Reshaping a nanobody against ArsD

The starting design was a nanobody of 119 residues with no reliably predicted position on its target, the arsenical resistance operon repressor ArsD of Escherichia coli. All structures and outcomes described here were computed, and binding was never measured.

Target sequence: MKMLTVFDPAMCCSTGVCGSDVDQVLVNFSADVQWLKGRGVQIERYNLAHEPMSFVENEKAKAFLEASGAEGLPLLLLDGETVMAGRYPKRAELARWFGIPLEKVGLASTSCCGGKTSCC

Starting nanobody: EVQLVESGGGLVQAGGSLRLSCAASGFTSIVLLEGWYRQAPGKQRVVVASIFSDGRTNYPDSVKGRFTISRDNAKNTVYLQMNSLKPEDTAVYYCAKLFLHSEKLLVHWGQGTQVTVSS

Predicted structure:
Amino acid sequence: MKMLTVFDPAMCCSTGVCGSDVDQVLVNFSADVQWLKGRGVQIERYNLAHEPMSFVENEKAKAFLEASGAEGLPLLLLDGETVMAGRYPKRAELARWFGIPLEKVGLASTSCCGGKTSCC
Amino acid sequence: EVQLVESGGGLVQAGGSLRLSCAASGFTSIVLLEGWYRQAPGKQRVVVASIFSDGRTNYPDSVKGRFTISRDNAKNTVYLQMNSLKPEDTAVYYCAKLFLHSEKLLVHWGQGTQVTVSS
């Protein structure tokens, strides 16, 4: 089973301390993380301000910060291999990485009605 | 030779204030992040304030509005101003720096200073 490791920048939204704005991208990603965890996916998130040691102890994160600085975050590893840096993935990208079938984004499955194939 | 020395801890009444200092020496490399952390008995160490090289600051909700981190680059010292202290703030407080040394990313911790807030 694949594991996602997320190295977050020290953003206000990740610690509850923020300047003036809610970062909608981070809110959306945090919801997607919960969606994956509900499906049994292993996800670890480390915040640079909260867990600096995790960045030093992970070879990929360490090398990334040495090369790109903190401004290059976030960094995402899938099974220890870099899959994304500098932005957060959309739900569809996450679904693809974990082989999860994804219904159309923004459309709720409208119904599951007895006897109708279009319900289910 | 990297050193971080905390000072300013002690016993204080609830509602009072303390100012912690973290004097640094031996840092000849780029410092990426400086922070204050605390560890209460039986609990894990948690961040209470951080300050980046560009001056941005970050605080958890539990201390937001009460604690302020600041930096005096001329003295190579980082401060934590703690106001409206509560018994739940009782902990050992540590400063830490995330830095590059010889192109290696390292974290260095101070020895810690006790803060005790009595009711």

Residues are numbered sequentially along each chain, not by an antibody scheme. All replacements were in the nanobody, whose binding loops are CDR1, CDR2 and CDR3.

The first variant, S50W/E103N/K104Y, changed one residue in CDR2 and two in CDR3, none with assignable contacts. It was predicted to bind worse, so the starting design remained the baseline, the best design so far. The variant could not be placed reliably either, leaving no structural explanation.

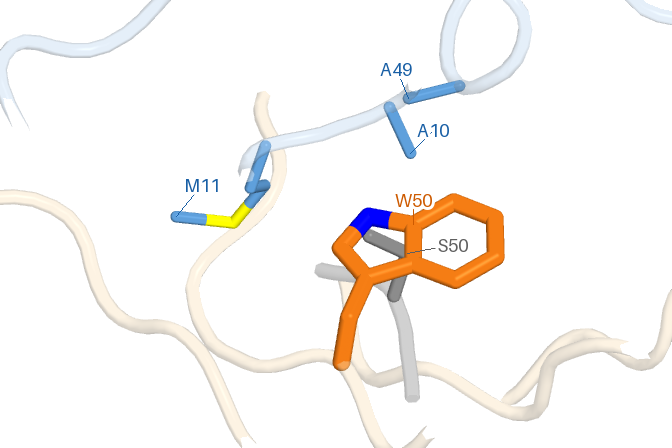
S50W near ArsD A10, M11 and A49, with the old side chain gray, the new one orange and target residues blue. Only one of the repeated predictions is pictured each time, with dashes for its possible hydrogen bonds; the text follows the consensus of the predictions, so the two can differ.

F52L/E103G/L106G shrank one side chain in CDR2 and removed two in CDR3, again at positions without defined contacts. This variant was predicted to bind far better and became the baseline. The nanobody now had a definite position, with its L52 against ArsD A10, while G103 and G106 grazed ArsD E66 and V56, respectively. Less bulk may have let the loops settle, and losing a negative charge near ArsD E66 may have helped, but the contributions could not be separated.

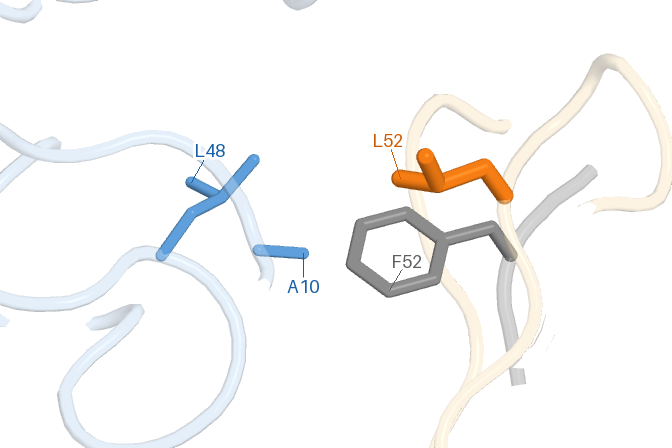
F52L beside ArsD A10 and L48.

In N58I/L98F/L105Y, the original N58 of CDR2 lay against ArsD M11, and L98 of CDR3 against ArsD L48. L105, also in CDR3, rested on the target's helical residues V56, K62, L65 and E66, with a backbone hydrogen bond to E66. The variant was predicted to bind far worse and was dropped. I58 added ArsD C12 and H50, F98 moved to ArsD P52, and Y105 reached ArsD F55 but left K62. The nanobody shifted, and its framework Y37 lost a hydrogen bond to the backbone of ArsD A49. The two rings may have been too bulky for the original fit.

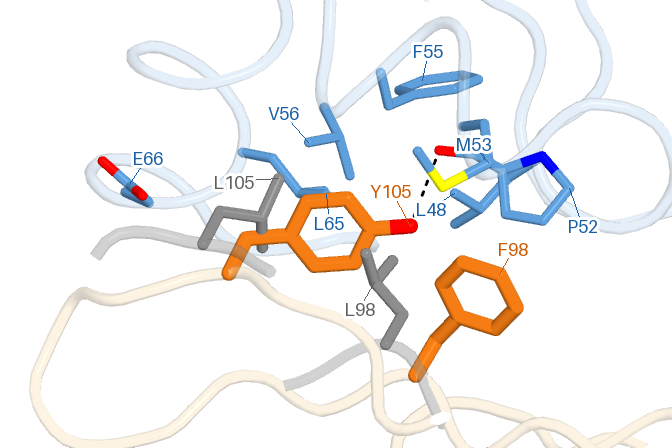
L105Y and L98F with ArsD L48, P52, F55, V56, L65 and E66.

I30R/L32I/K104T replaced two CDR1 residues that made no consistent contact and a lysine that only brushed ArsD E66. Predicted to bind better, it became the baseline. The new contacts were light: R30 with ArsD E71, I32 with ArsD L48 and A70, and T104 with ArsD K62 and E66. Nanobody Y37 also gained packing against ArsD P52, so the benefit may have come from subtly better seating.

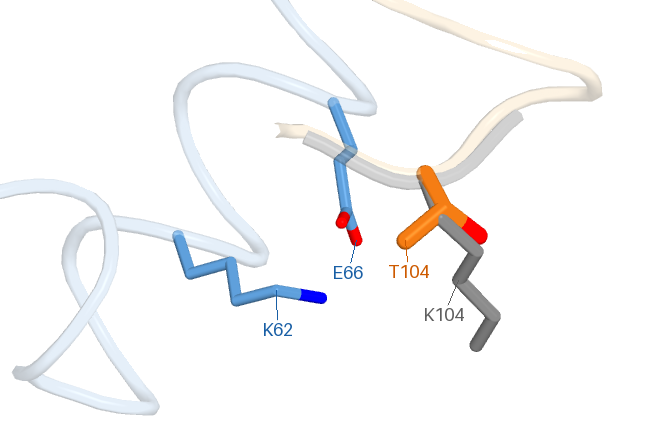
K104T beside ArsD K62 and E66.

N58Q/L98M/L105W altered the residues lying on ArsD M11, on L48 and on the helical patch from V56 to E66. The result was predicted to bind worse, and the baseline stood. Q58 added ArsD A10 and M98 kept ArsD L48, but W105 lost ArsD V56, L65 and the backbone hydrogen bond. Tryptophan probably fitted that patch less well than leucine.

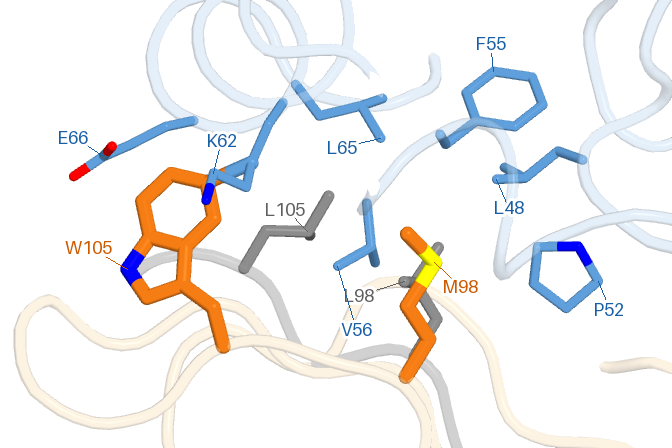
L105W and L98M with ArsD L48, V56, K62, L65 and E66.

Next came L33M/G103Y/T104E. In CDR1, L33 sat against ArsD L48 and A49, while G103 skimmed ArsD E66 and T104 skimmed both K62 and E66. Predicted binding was about the same, and the replacements were not kept. M33 and Y103 reproduced the old contacts, and E104 formed a salt bridge with ArsD K62. Such a pair at the edge of an interface may do little more than repay the cost of displacing water.

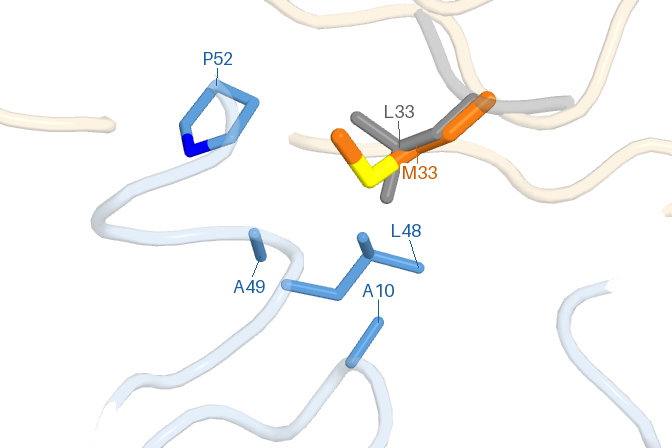
L33M among ArsD A10, L48, A49 and P52.

S50M/T104H/L105M changed a serine lightly touching ArsD A49, the threonine near ArsD K62 and E66, and the leucine on the helical patch. This combination was predicted to bind far worse and was discarded. M50 pressed against ArsD A10, M11 and A49, H104 had no lasting contact, and M105 lost ArsD E66. Nanobody L33 and V47 both came away from ArsD A49, suggesting that the longer residue at 50 crowded its neighbors.

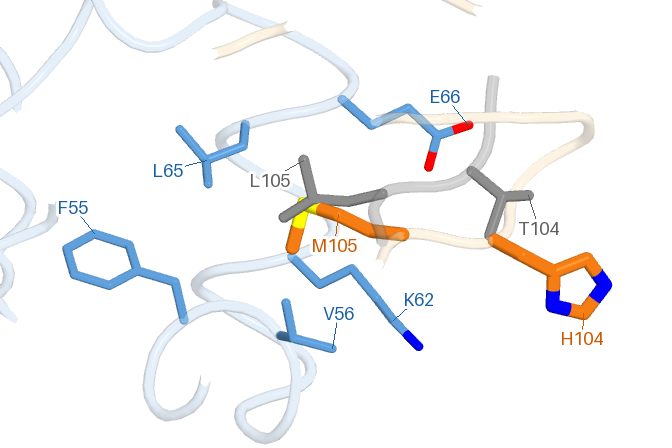
L105M and T104H with ArsD F55, V56, K62, L65 and E66.

L52W/L105K/V107W replaced the leucines on ArsD A10 and the helical patch, along with a CDR3 valine on ArsD P52 and M53. The variant was predicted to bind far worse, leaving the baseline unchanged. It could no longer be placed reliably, so there were no new contacts to inspect. Two large rings and a charge on a partly hydrophobic patch were all plausible causes.

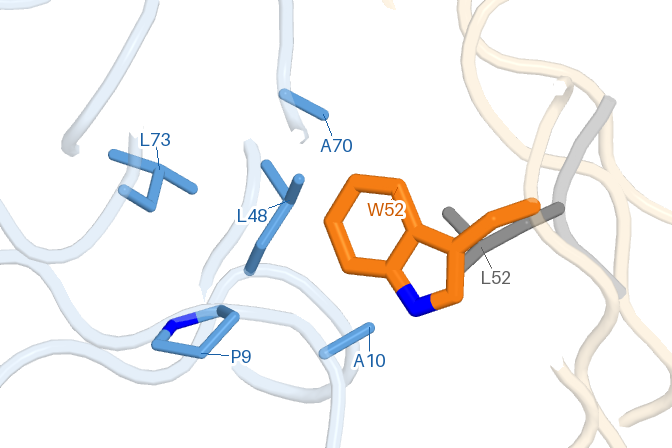
L52W among ArsD P9, A10, L48, A70 and L73.

With L33S/N58F/L105K, the affected contacts were those to ArsD L48 and A49, to M11 and to the helical patch. It too was predicted to bind far worse and was set aside. Again no dependable position emerged. The shared L105K was a natural suspect, although serine at 33 also removed hydrophobic surface.

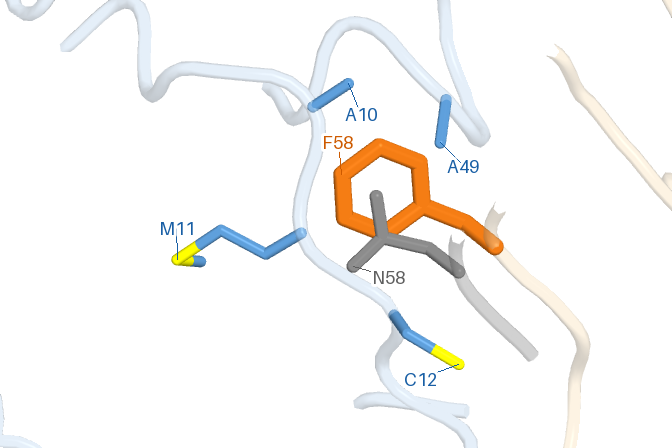
N58F near ArsD A10, M11, C12 and A49.

L100R/G103R/T104E put three charges into CDR3, where L100 had leaned on ArsD E66 and the other two residues had made only glancing contact nearby. The baseline stayed, as this variant was predicted to bind far worse. R100 hydrogen bonded to the backbone of ArsD E66, but nanobody Y37, V47 and L52 lost their packing on ArsD P52, A49 and A10. Since T104E had been tolerated earlier, the arginines were the likelier source of the disturbance.

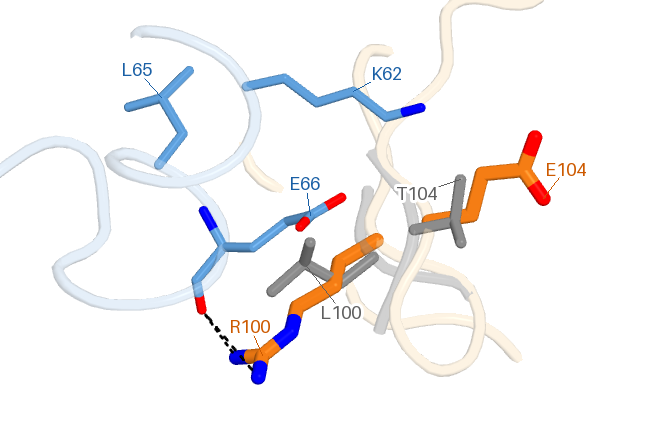
L100R and T104E beside ArsD K62, L65 and E66.

E34D/S102G/V107L shortened a residue in CDR1 and another in CDR3, neither in regular contact with the target, and enlarged the valine on ArsD P52 and M53. It was predicted to bind better, and all three replacements entered the baseline. L107 kept the same partners, while D34 and G102 still had none. Leucine may have covered that hydrophobic surface more fully, but the contacts did not explain the gain.

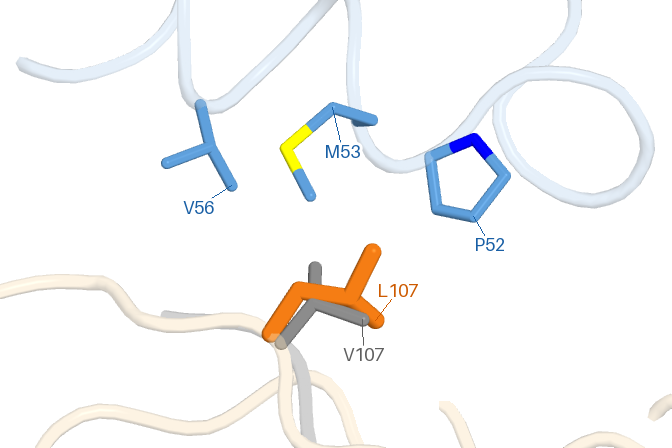
V107L with ArsD P52, M53 and V56.

Before the replacements I32Y/N58V/Y59M, I32 grazed ArsD L48, G69 and A70, N58 lay on ArsD M11, and Y59 of CDR2 brushed ArsD C12. The variant was predicted to bind about as well as the baseline and was not adopted. Y32 packed against ArsD L65 and G69 and hydrogen bonded to the L65 backbone, V58 added ArsD C12, and M59 remained peripheral. The added contacts brought no evident benefit.

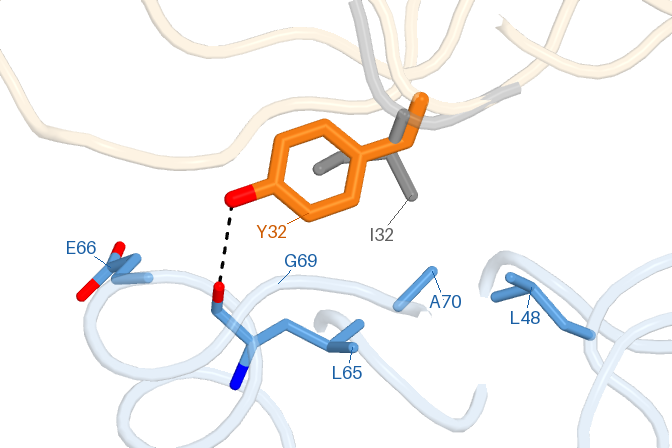
I32Y among ArsD L48, L65, E66, G69 and A70.

R30Y/L105I/L107I exchanged an arginine now just touching ArsD E66 and the leucines on the helical patch and on ArsD P52 and M53. Predicted binding was far worse, and the baseline was retained. Y30 brushed ArsD E71 and I107 kept its partners, but I105 lost ArsD V56. Isoleucine branches closer to the backbone than leucine, so shape may have mattered even at equal size.

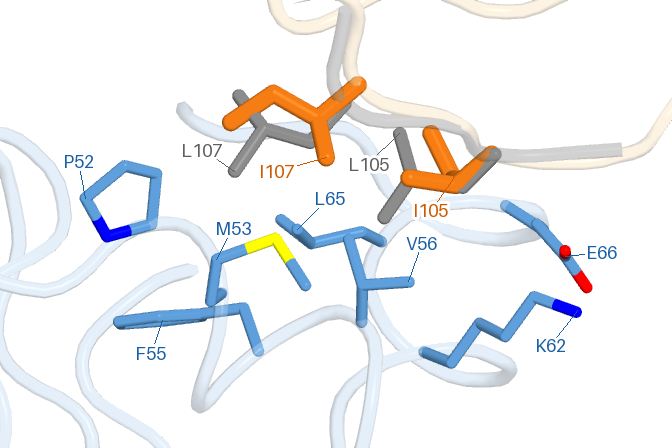
L105I and L107I with ArsD P52, M53, V56, K62, L65 and E66.

N58V/Y59M/T104D changed the residue on ArsD M11 and those lightly touching ArsD C12, K62 and E66. Predicted binding hardly differed, so nothing was carried forward. V58 spread across ArsD A10, M11 and C12, and M59 still brushed C12. D104 formed a salt bridge with ArsD K62 but also approached the negatively charged E66, so attraction and repulsion may have cancelled.

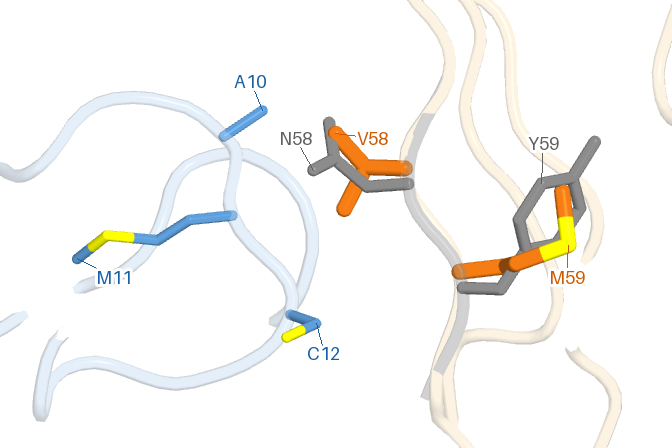
N58V and Y59M beside ArsD A10, M11 and C12.

R30S/I32L/L105F altered two CDR1 residues with faint contacts, to ArsD E66 and to ArsD L48, G69 and A70, plus the leucine on the helical patch. It was predicted to bind far worse and was rejected. S30 made no stable contact, L32 settled on ArsD A70, and F105 lost ArsD K62. Nanobody L33, V47 and L100 each lost a contact too, as might happen if the ring displaced the surrounding interface.

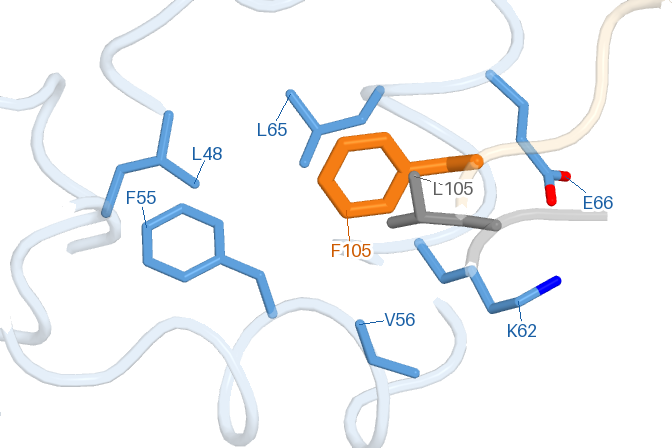
L105F with ArsD F55, V56, K62, L65 and E66.

The best design therefore combined F52L/E103G/L106G, I30R/L32I/K104T and E34D/S102G/V107L. It had a confidently modelled interface and was predicted to bind far better than the start.

Final nanobody: EVQLVESGGGLVQAGGSLRLSCAASGFTSRVILDGWYRQAPGKQRVVVASILSDGRTNYPDSVKGRFTISRDNAKNTVYLQMNSLKPEDTAVYYCAKLFLHGGTLGLHWGQGTQVTVSS

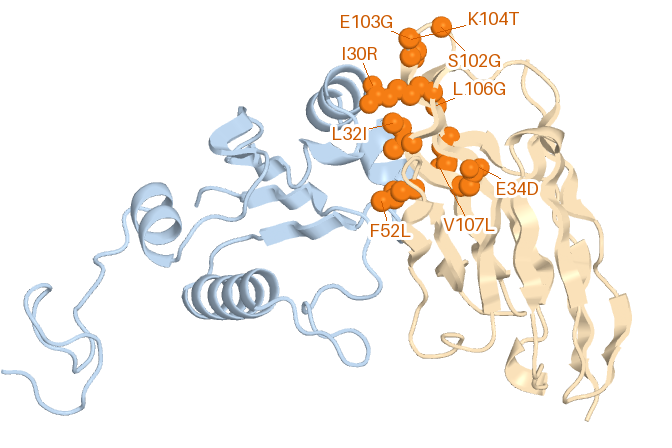
The final complex, with ArsD pale blue, the nanobody pale orange and side chains that differ from the start as orange spheres.

Against ArsD, the predictions favored an interface built largely of medium-sized aliphatic side chains. Nanobody L105 covered ArsD V56, K62, L65 and E66, and every variant that replaced it was predicted to bind worse, although none changed it alone. Around it, L107 lay on ArsD P52 and M53, L100 on ArsD E66, L33 and L98 on ArsD L48, and L52 on ArsD A10. Framework Y37 and V47 held ArsD A49 and its neighbors, while nanobody position 58 accepted asparagine or valine against ArsD M11.

Small residues at nanobody positions 102, 103, 104 and 106 accompanied the predicted gains, whereas salt bridges to ArsD K62 brought no clear advantage. Judged from these combined replacements, the predictions favored avoiding bulky residues at 50 and 52, aromatic rings at 98 and 107, paired arginines at 100 and 103, and anything other than leucine at 105.